# Mutating a minibinder against a translationally-controlled tumor protein homolog

The starting design is a helical, 94-residue minibinder that rests mainly on its second helix. Its target is the translationally-controlled tumor protein homolog from Comatulida.

Target sequence: MIIYKDRFTGDEMFSDVLEFQKLPEDSVLFEFNTKKVSDKTDMSQVNIGANASAEEAAEEVEDVVTKDFEIVINHGVKLEESKPAKGEFKAYMKRHLKKLYEELVKEVGQEKADIFKKNATSAAQQIIKGYGDYDLYTGETADFNNEEEHCAVLLLNYRDDGTTPYFTGFKADFVEEKV

Starting binder: QSFESLYRRFAYYFDFYFGDEDDDEDDDPYQQYRRMLRFRRISILVLGRSASEEQLDRLAREYVEFRNRVRREGGAGYEEDLRRLFRVFLEILQ

Backbone model:
Amino acid sequence: MIIYKDRFTGDEMFSDVLEFQKLPEDSVLFEFNTKKVSDKTDMSQVNIGANASAEEAAEEVEDVVTKDFEIVINHGVKLEESKPAKGEFKAYMKRHLKKLYEELVKEVGQEKADIFKKNATSAAQQIIKGYGDYDLYTGETADFNNEEEHCAVLLLNYRDDGTTPYFTGFKADFVEEKV
Amino acid sequence: QSFESLYRRFAYYFDFYFGDEDDDEDDDPYQQYRRMLRFRRISILVLGRSASEEQLDRLAREYVEFRNRVRREGGAGYEEDLRRLFRVFLEILQ
Repeated sequence: MIIYKDRFTGDEMFSDVLEFQKLPEDSVLFEFNTKKVSDKTDMSQVNIGANASAEEAAEEVEDVVTKDFEIVINHGVKLEESKPAKGEFKAYMKRHLKKLYEELVKEVGQEKADIFKKNATSAAQQIIKGYGDYDLYTGETADFNNEEEHCAVLLLNYRDDGTTPYFTGFKADFVEEKV
Repeated sequence: QSFESLYRRFAYYFDFYFGDEDDDEDDDPYQQYRRMLRFRRISILVLGRSASEEQLDRLAREYVEFRNRVRREGGAGYEEDLRRLFRVFLEILQ
């Protein structure tokens, strides 16, 4: 099993057990379809009144059981609940892609890093054009609002059917760990 | 669910999808399709069901009328205009 970690924060973000979609091999992005799963919440935390009926008790338990996306449950990835304004996201993307470029120059050389920069700039423009469609998710320890830090984001959207959720991210944001 | 409760859900998701849209003036088929997909999501989130492409196309066009009205009014009647759009949303999807 391979765990993918945010290259900047070290947070686990997802694993290779997910249903990755086929994209062109030279794409700077990846996508995987996802689904909501149940989190096994400790039932002893449920406060049921002494006079509650069986139906009220069942409803109370149902309200405590958490359903969320696989990466939230399994890796502690979190929704950015106060979605940044489009301008804030543009500023983040500019800083972030610059940092990724600098790291890629060190790792794979300037020629390959320049190809990334061109392709990532184009991909970022398309993401920003559709920004209203996305929720933003970050790693457990990431602080998206801290401009002094860098972190990866995963972008949640739905396929054209309106019912199939999927995440999008930059391949270069993640490093592999075999476990 | 009461009308007001459904309206509050509609308004929340409408603001999510359309609240930061800053470049929606073109009668571009791509933008029209994006509006349709957003209303498909809103229909599922508010009413628990999808909609036909014909219904979504009508909703996307009603949005353009709403947007133009809000712009002409300088935002003065936004809440009333949004409630009108919500009533149209329910009528189209009934």

On binder helix 2, Tyr30, Arg34 and Arg38 meet a helical patch around the target's Lys129 and Asp133. Further along the same face, Tyr33, Leu37, Arg40, Arg41 and Ile44 lie against the target loop from Asp160 to Gly162. Helix 1 adds Phe16 and Tyr17, which touch target Asp135 and Asp133, and the binder's loop residue Asp22 pairs with target Lys86.

All structures and binding outcomes here are computed, with no measurements behind them. Each step mutates the best design so far, called the parent sequence.

## Step 1: Tyr33Gln

In terms of predicted binding, Tyr33Gln is a big step backward from the parent sequence. Tyr33 both hydrogen-bonds to target Asp160 and packs against it, whereas the mutant has no reliable placement on the target. Glutamine can also donate hydrogen bonds, so the ring's reach and flat surface probably matter.

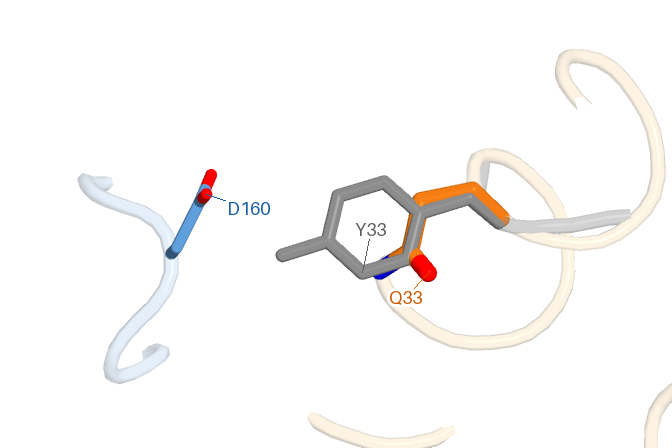
Tyr33Gln overlaid on the parent pose near target Asp160, with the old side chain gray, the new one orange and target residues blue. These views use one predicted model apiece and draw its polar contacts as dashes; a bond that most other predictions lack is treated as absent in the text.

## Step 2: Arg41Tyr

Predicted affinity with Arg41Tyr falls steeply from the parent's. Arg41 lies against target Tyr158 and Gly162 and hydrogen-bonds to the Gly162 backbone. With tyrosine, no convincing complex emerges. A rigid ring may be unable to follow arginine's path to that backbone.

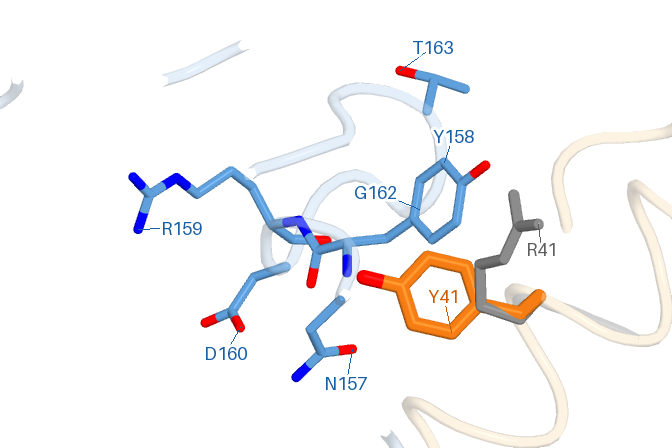
Arg41Tyr overlaid on the parent pose near target Tyr158, Asp160 and Gly162.

## Step 3: Asp81Glu

The Asp81Glu variant is modelled to bind more strongly than the parent. Position 81, on helix 4, makes no lasting target contact with either side chain, although binder Asp23 gains a salt bridge to target Lys86. Glutamate suits helices better than aspartate, so the benefit may be indirect. Asp81Glu joins the parent sequence.

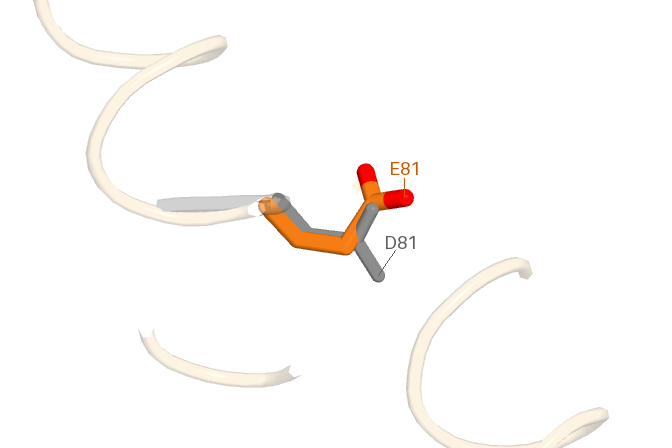
Asp81Glu, with no target residue close enough to draw.

## Step 4: Arg34Ser

For predicted binding, Arg34Ser is a major setback. Arg34 forms a salt bridge with target Asp133, and the mutant's docking is uncertain. Serine is short and neutral, so it presumably cannot replace that pairing.

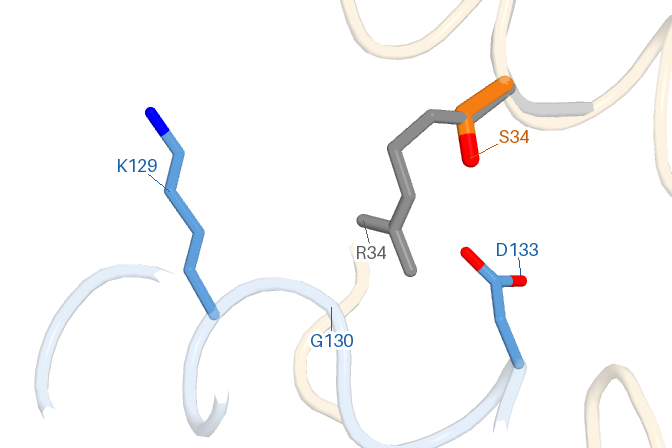
Arg34Ser overlaid on the parent pose near target Lys129, Gly130 and Asp133.

## Step 5: Phe16Arg

Computed affinity with Phe16Arg stays about level with the parent's. On helix 1, packing against target Asp135 gives way to a salt bridge with it. The binder also shifts, and its Asp28 pairs with target Lys129. The new charge pairs may merely offset the lost ring and the cost of shedding water. The parent keeps Phe16.

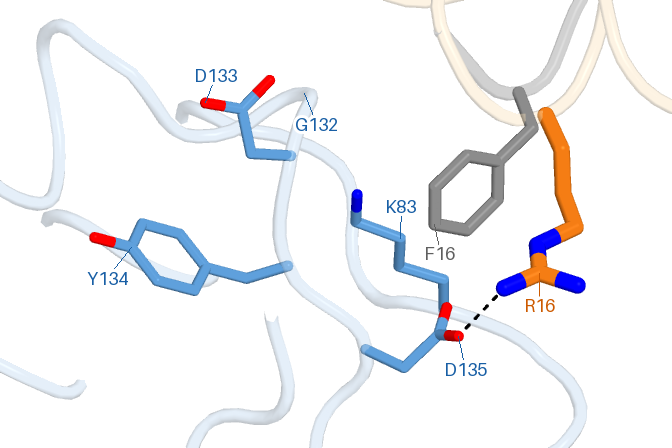
Phe16Arg near target Lys83, Tyr134 and Asp135.

## Step 6: Arg41Phe

The Arg41Phe variant is expected to bind far more weakly than the parent, and it finds no dependable pose. Phenylalanine could in principle pack on target Tyr158, but its side chain cannot donate arginine's hydrogen bond to the Gly162 backbone. Aromatic bulk appears to be a poor substitute.

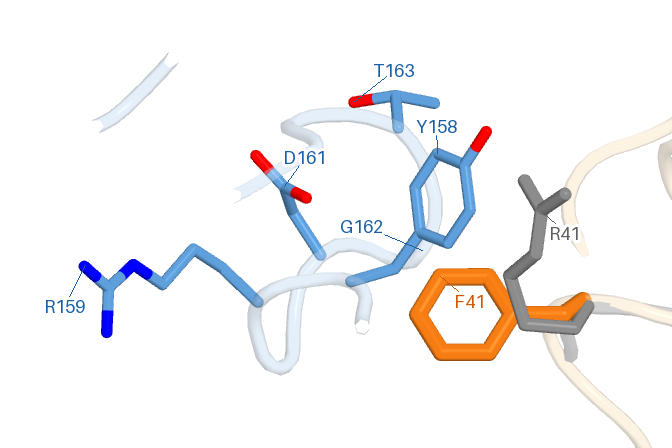
Arg41Phe overlaid on the parent pose near target Tyr158 and Gly162.

## Step 7: Arg38Glu

In predicted binding, Arg38Glu loses a great deal of ground. Arg38, one helical turn from Arg34, makes another salt bridge to target Asp133. The mutant cannot be placed with confidence, plausibly because attraction turns into repulsion between two acids.

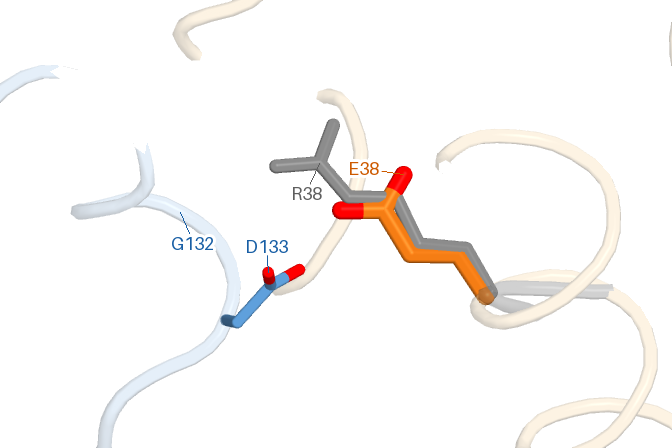
Arg38Glu overlaid on the parent pose near target Gly132 and Asp133.

## Step 8: Arg38Asn

Modelled affinity with Arg38Asn drops sharply, leaving no trustworthy pose. Asparagine is neutral, so repulsion cannot be the whole story at this position. Losing the long, positive side chain that reaches target Asp133 seems to be enough.

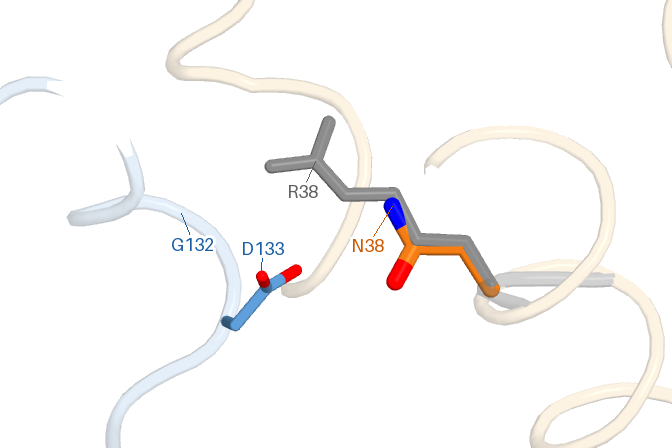
Arg38Asn overlaid on the parent pose near target Gly132 and Asp133.

## Step 9: Arg38Asp

The Arg38Asp variant is predicted to bind much less well than the parent, again without a clear docking mode. Aspartate is both short and negative. All three replacements remove the salt bridge to target Asp133, the likeliest common cause.

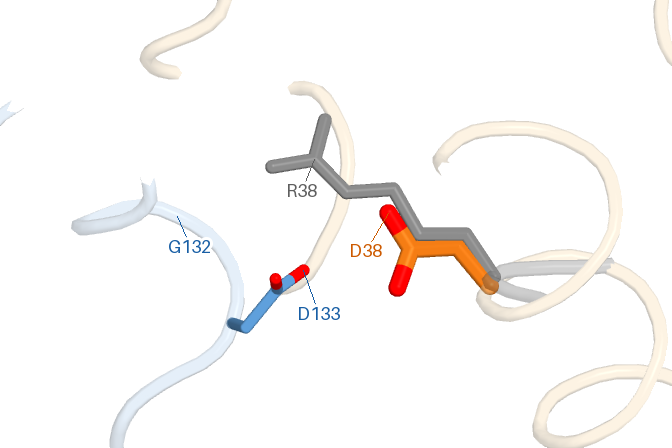
Arg38Asp overlaid on the parent pose near target Gly132 and Asp133.

## Step 10: Tyr30Trp

In terms of predicted binding, Tyr30Trp is an improvement. Near the start of helix 2, tyrosine packs only on target Lys129, while tryptophan covers Gly130 too. Glycine leaves the helix surface open, which probably suits the broader ring. The pose also moves, with binder Asp28 gaining a salt bridge to Lys129 and Asp23 losing its bridge to Lys86. Trp30 is carried forward alongside Glu81.

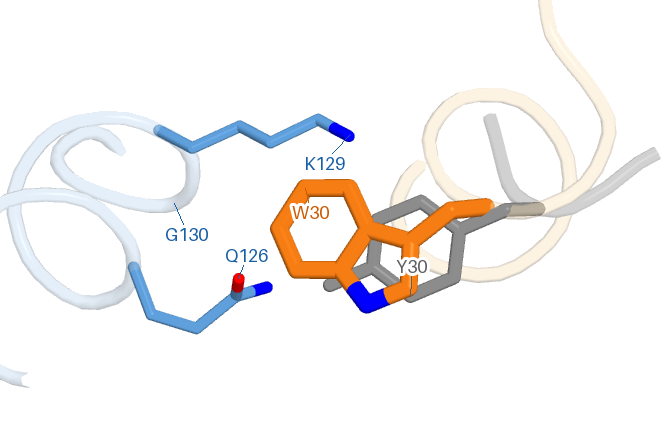
Tyr30Trp near target Gln126, Lys129 and Gly130.

## Step 11: Arg34Leu

Expected affinity with Arg34Leu is far below the parent's, and the complex becomes poorly defined. Leucine favors helices and has more bulk than serine, but offers target Asp133 no charged partner. Hydrophobic contact apparently cannot stand in for the salt bridge.

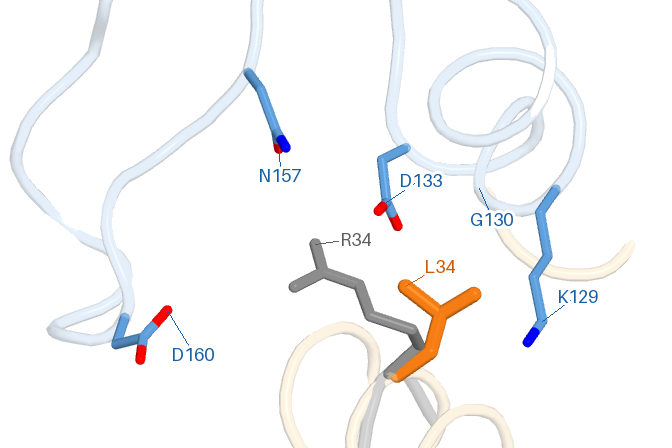
Arg34Leu overlaid on the parent pose near target Lys129, Asp133 and Asp160.

## Step 12: Ser50Asp

The Ser50Asp variant is computed to bind far more weakly than the parent. Ser50 sits in a binder loop with no persistent target contact, yet the mutant has no reliable pose. Repulsion from nearby target Asp161 or a disturbed loop is conceivable, but the contacts do not explain the loss.

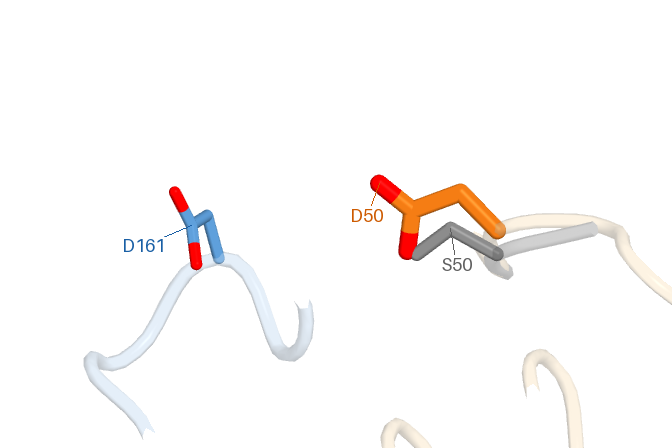
Ser50Asp overlaid on the parent pose near target Asp161.

## Step 13: Arg34Glu

For predicted binding, Arg34Glu is a large step backward, with no convincing complex. It replaces a salt-bridge partner of target Asp133 with a like charge. Since neutral serine and leucine also fare badly, the missing arginine probably matters even without repulsion.

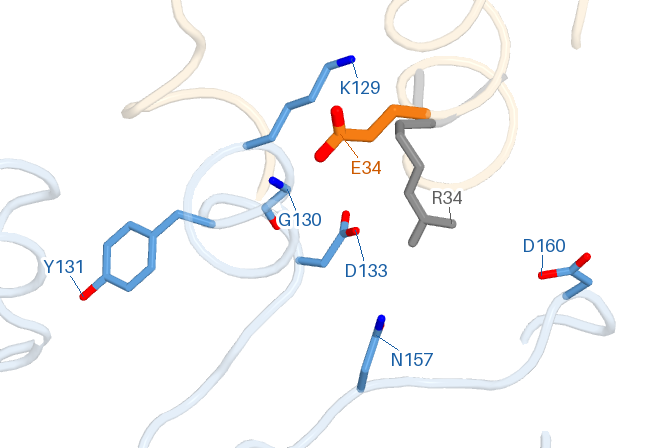
Arg34Glu overlaid on the parent pose near target Lys129, Asp133 and Asp160.

## Step 14: Arg41Leu

Predicted affinity with Arg41Leu declines steeply, and the binder's placement is uncertain. Leucine might mimic arginine's hydrocarbon stem against target Tyr158, but lacks the tip that bonds to Gly162. Together with tyrosine and phenylalanine, it suggests that this site wants a long, flexible, positive hydrogen-bond donor.

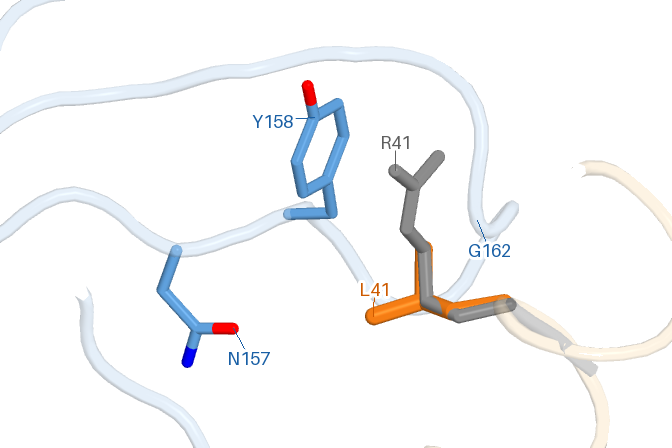
Arg41Leu overlaid on the parent pose near target Asn157, Tyr158 and Gly162.

## Step 15: Ser50Tyr

The Ser50Tyr variant is modelled to bind much more weakly than the parent and does not dock convincingly. Again, no lost contact accounts for it. Tyrosine is uncharged, so repulsion cannot explain both results here; the loop may need serine's small size or local hydrogen bonding.

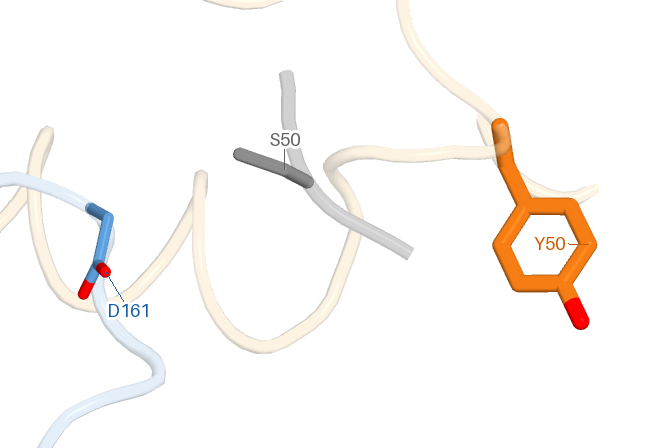
Ser50Tyr overlaid on the parent pose near target Asp161.

## Step 16: Leu37Phe

In predicted binding, Leu37Phe falls far behind the parent. Leu37 packs on target Asp160 from the middle of helix 2's binding face, and the mutant has no dependable pose. The larger ring may crowd the loop and keep neighboring side chains from their partners.

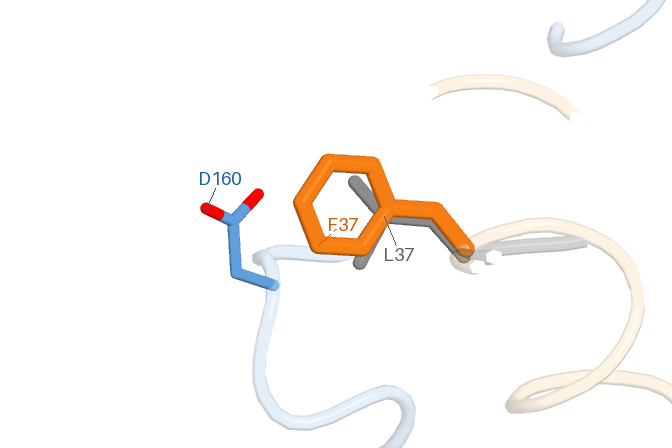
Leu37Phe overlaid on the parent pose near target Asp160.

## Step 17: Gln31Met

Computed affinity with Gln31Met rises above the parent's. Both side chains only graze target Lys129 from helix 2, so the contacts offer no clear reason. Methionine may steady the helix or sit better beside Trp30. Met31 joins Trp30 and Glu81 in the parent sequence.

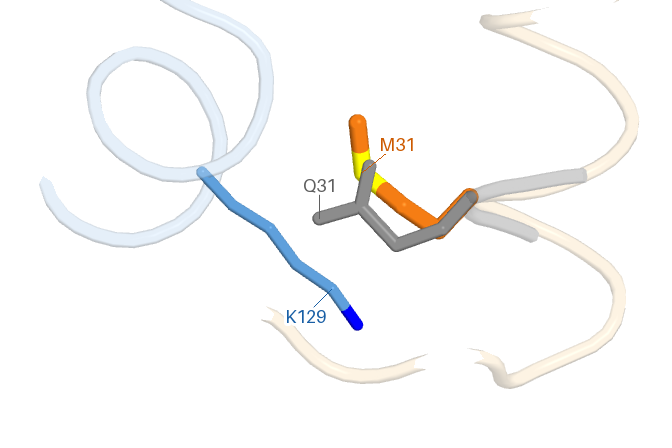
Gln31Met near target Lys129.

## Step 18: Trp30Tyr

The Trp30Tyr variant is predicted to bind more weakly than the parent. Tryptophan now spans target Gln126, Lys129 and Gly130, while tyrosine retains only Lys129. Binder Met31 gains packing on that lysine, apparently too little to compensate. The reversal supports the value of the broader ring, and Trp30 stays.

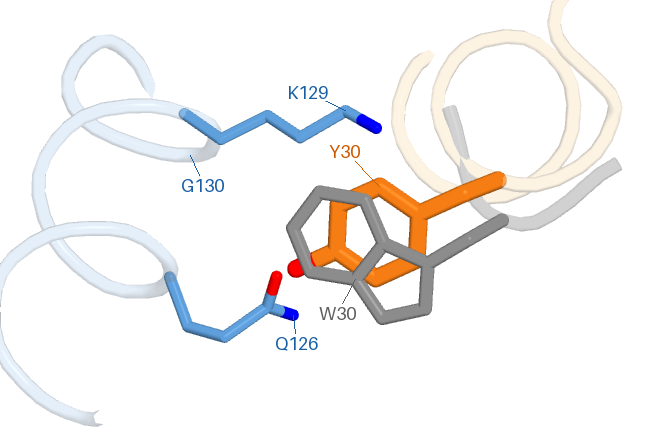
Trp30Tyr near target Gln126, Lys129 and Gly130.

## The resulting design

The best design is Tyr30Trp/Gln31Met/Asp81Glu. It is predicted to bind far better than the start, with a confidently modelled interface.

Final binder: QSFESLYRRFAYYFDFYFGDEDDDEDDDPWMQYRRMLRFRRISILVLGRSASEEQLDRLAREYVEFRNRVRREGGAGYEEELRRLFRVFLEILQ

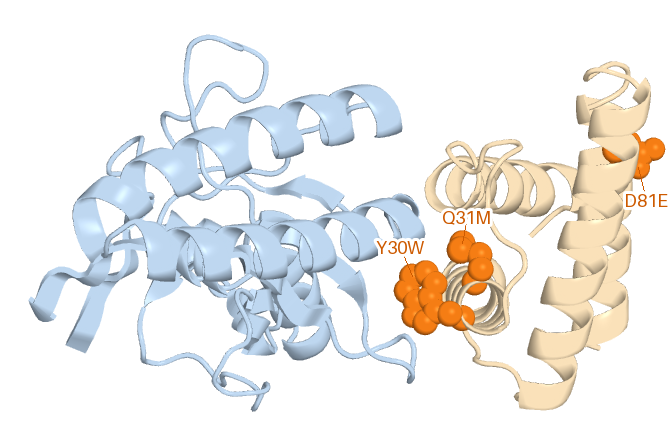
The final complex, with the target pale blue, the binder pale orange and the side chains changed from the start as orange spheres.

## What this target wants from a binder

The predictions favor a helix that presents arginines to the target's acids and exposed backbone. Binder Arg34 and Arg38 both pair with target Asp133, while Arg41 packs on Tyr158 and bonds to the Gly162 backbone. Around target Asp160, they favor Tyr33 for a ring with a hydrogen-bond donor and Leu37 for modest hydrophobic bulk. Position 30 does best with tryptophan, spread over target Gln126, Lys129 and Gly130.

Binder Arg40 and Ile44 also meet the target loop, Tyr17 packs on Asp133, and the binder's acidic loop engages Lys86 and Lys129, though none of these is tested by mutation. Position 16 accepts phenylalanine or arginine, and Met31 and Glu81 are favored for less clear reasons.

The predictions argue against neutral or acidic replacements at 34 and 38, aromatics or leucine at 41, glutamine at 33 and phenylalanine at 37. They also favor leaving Ser50 alone, even though it has no lasting contact with the target.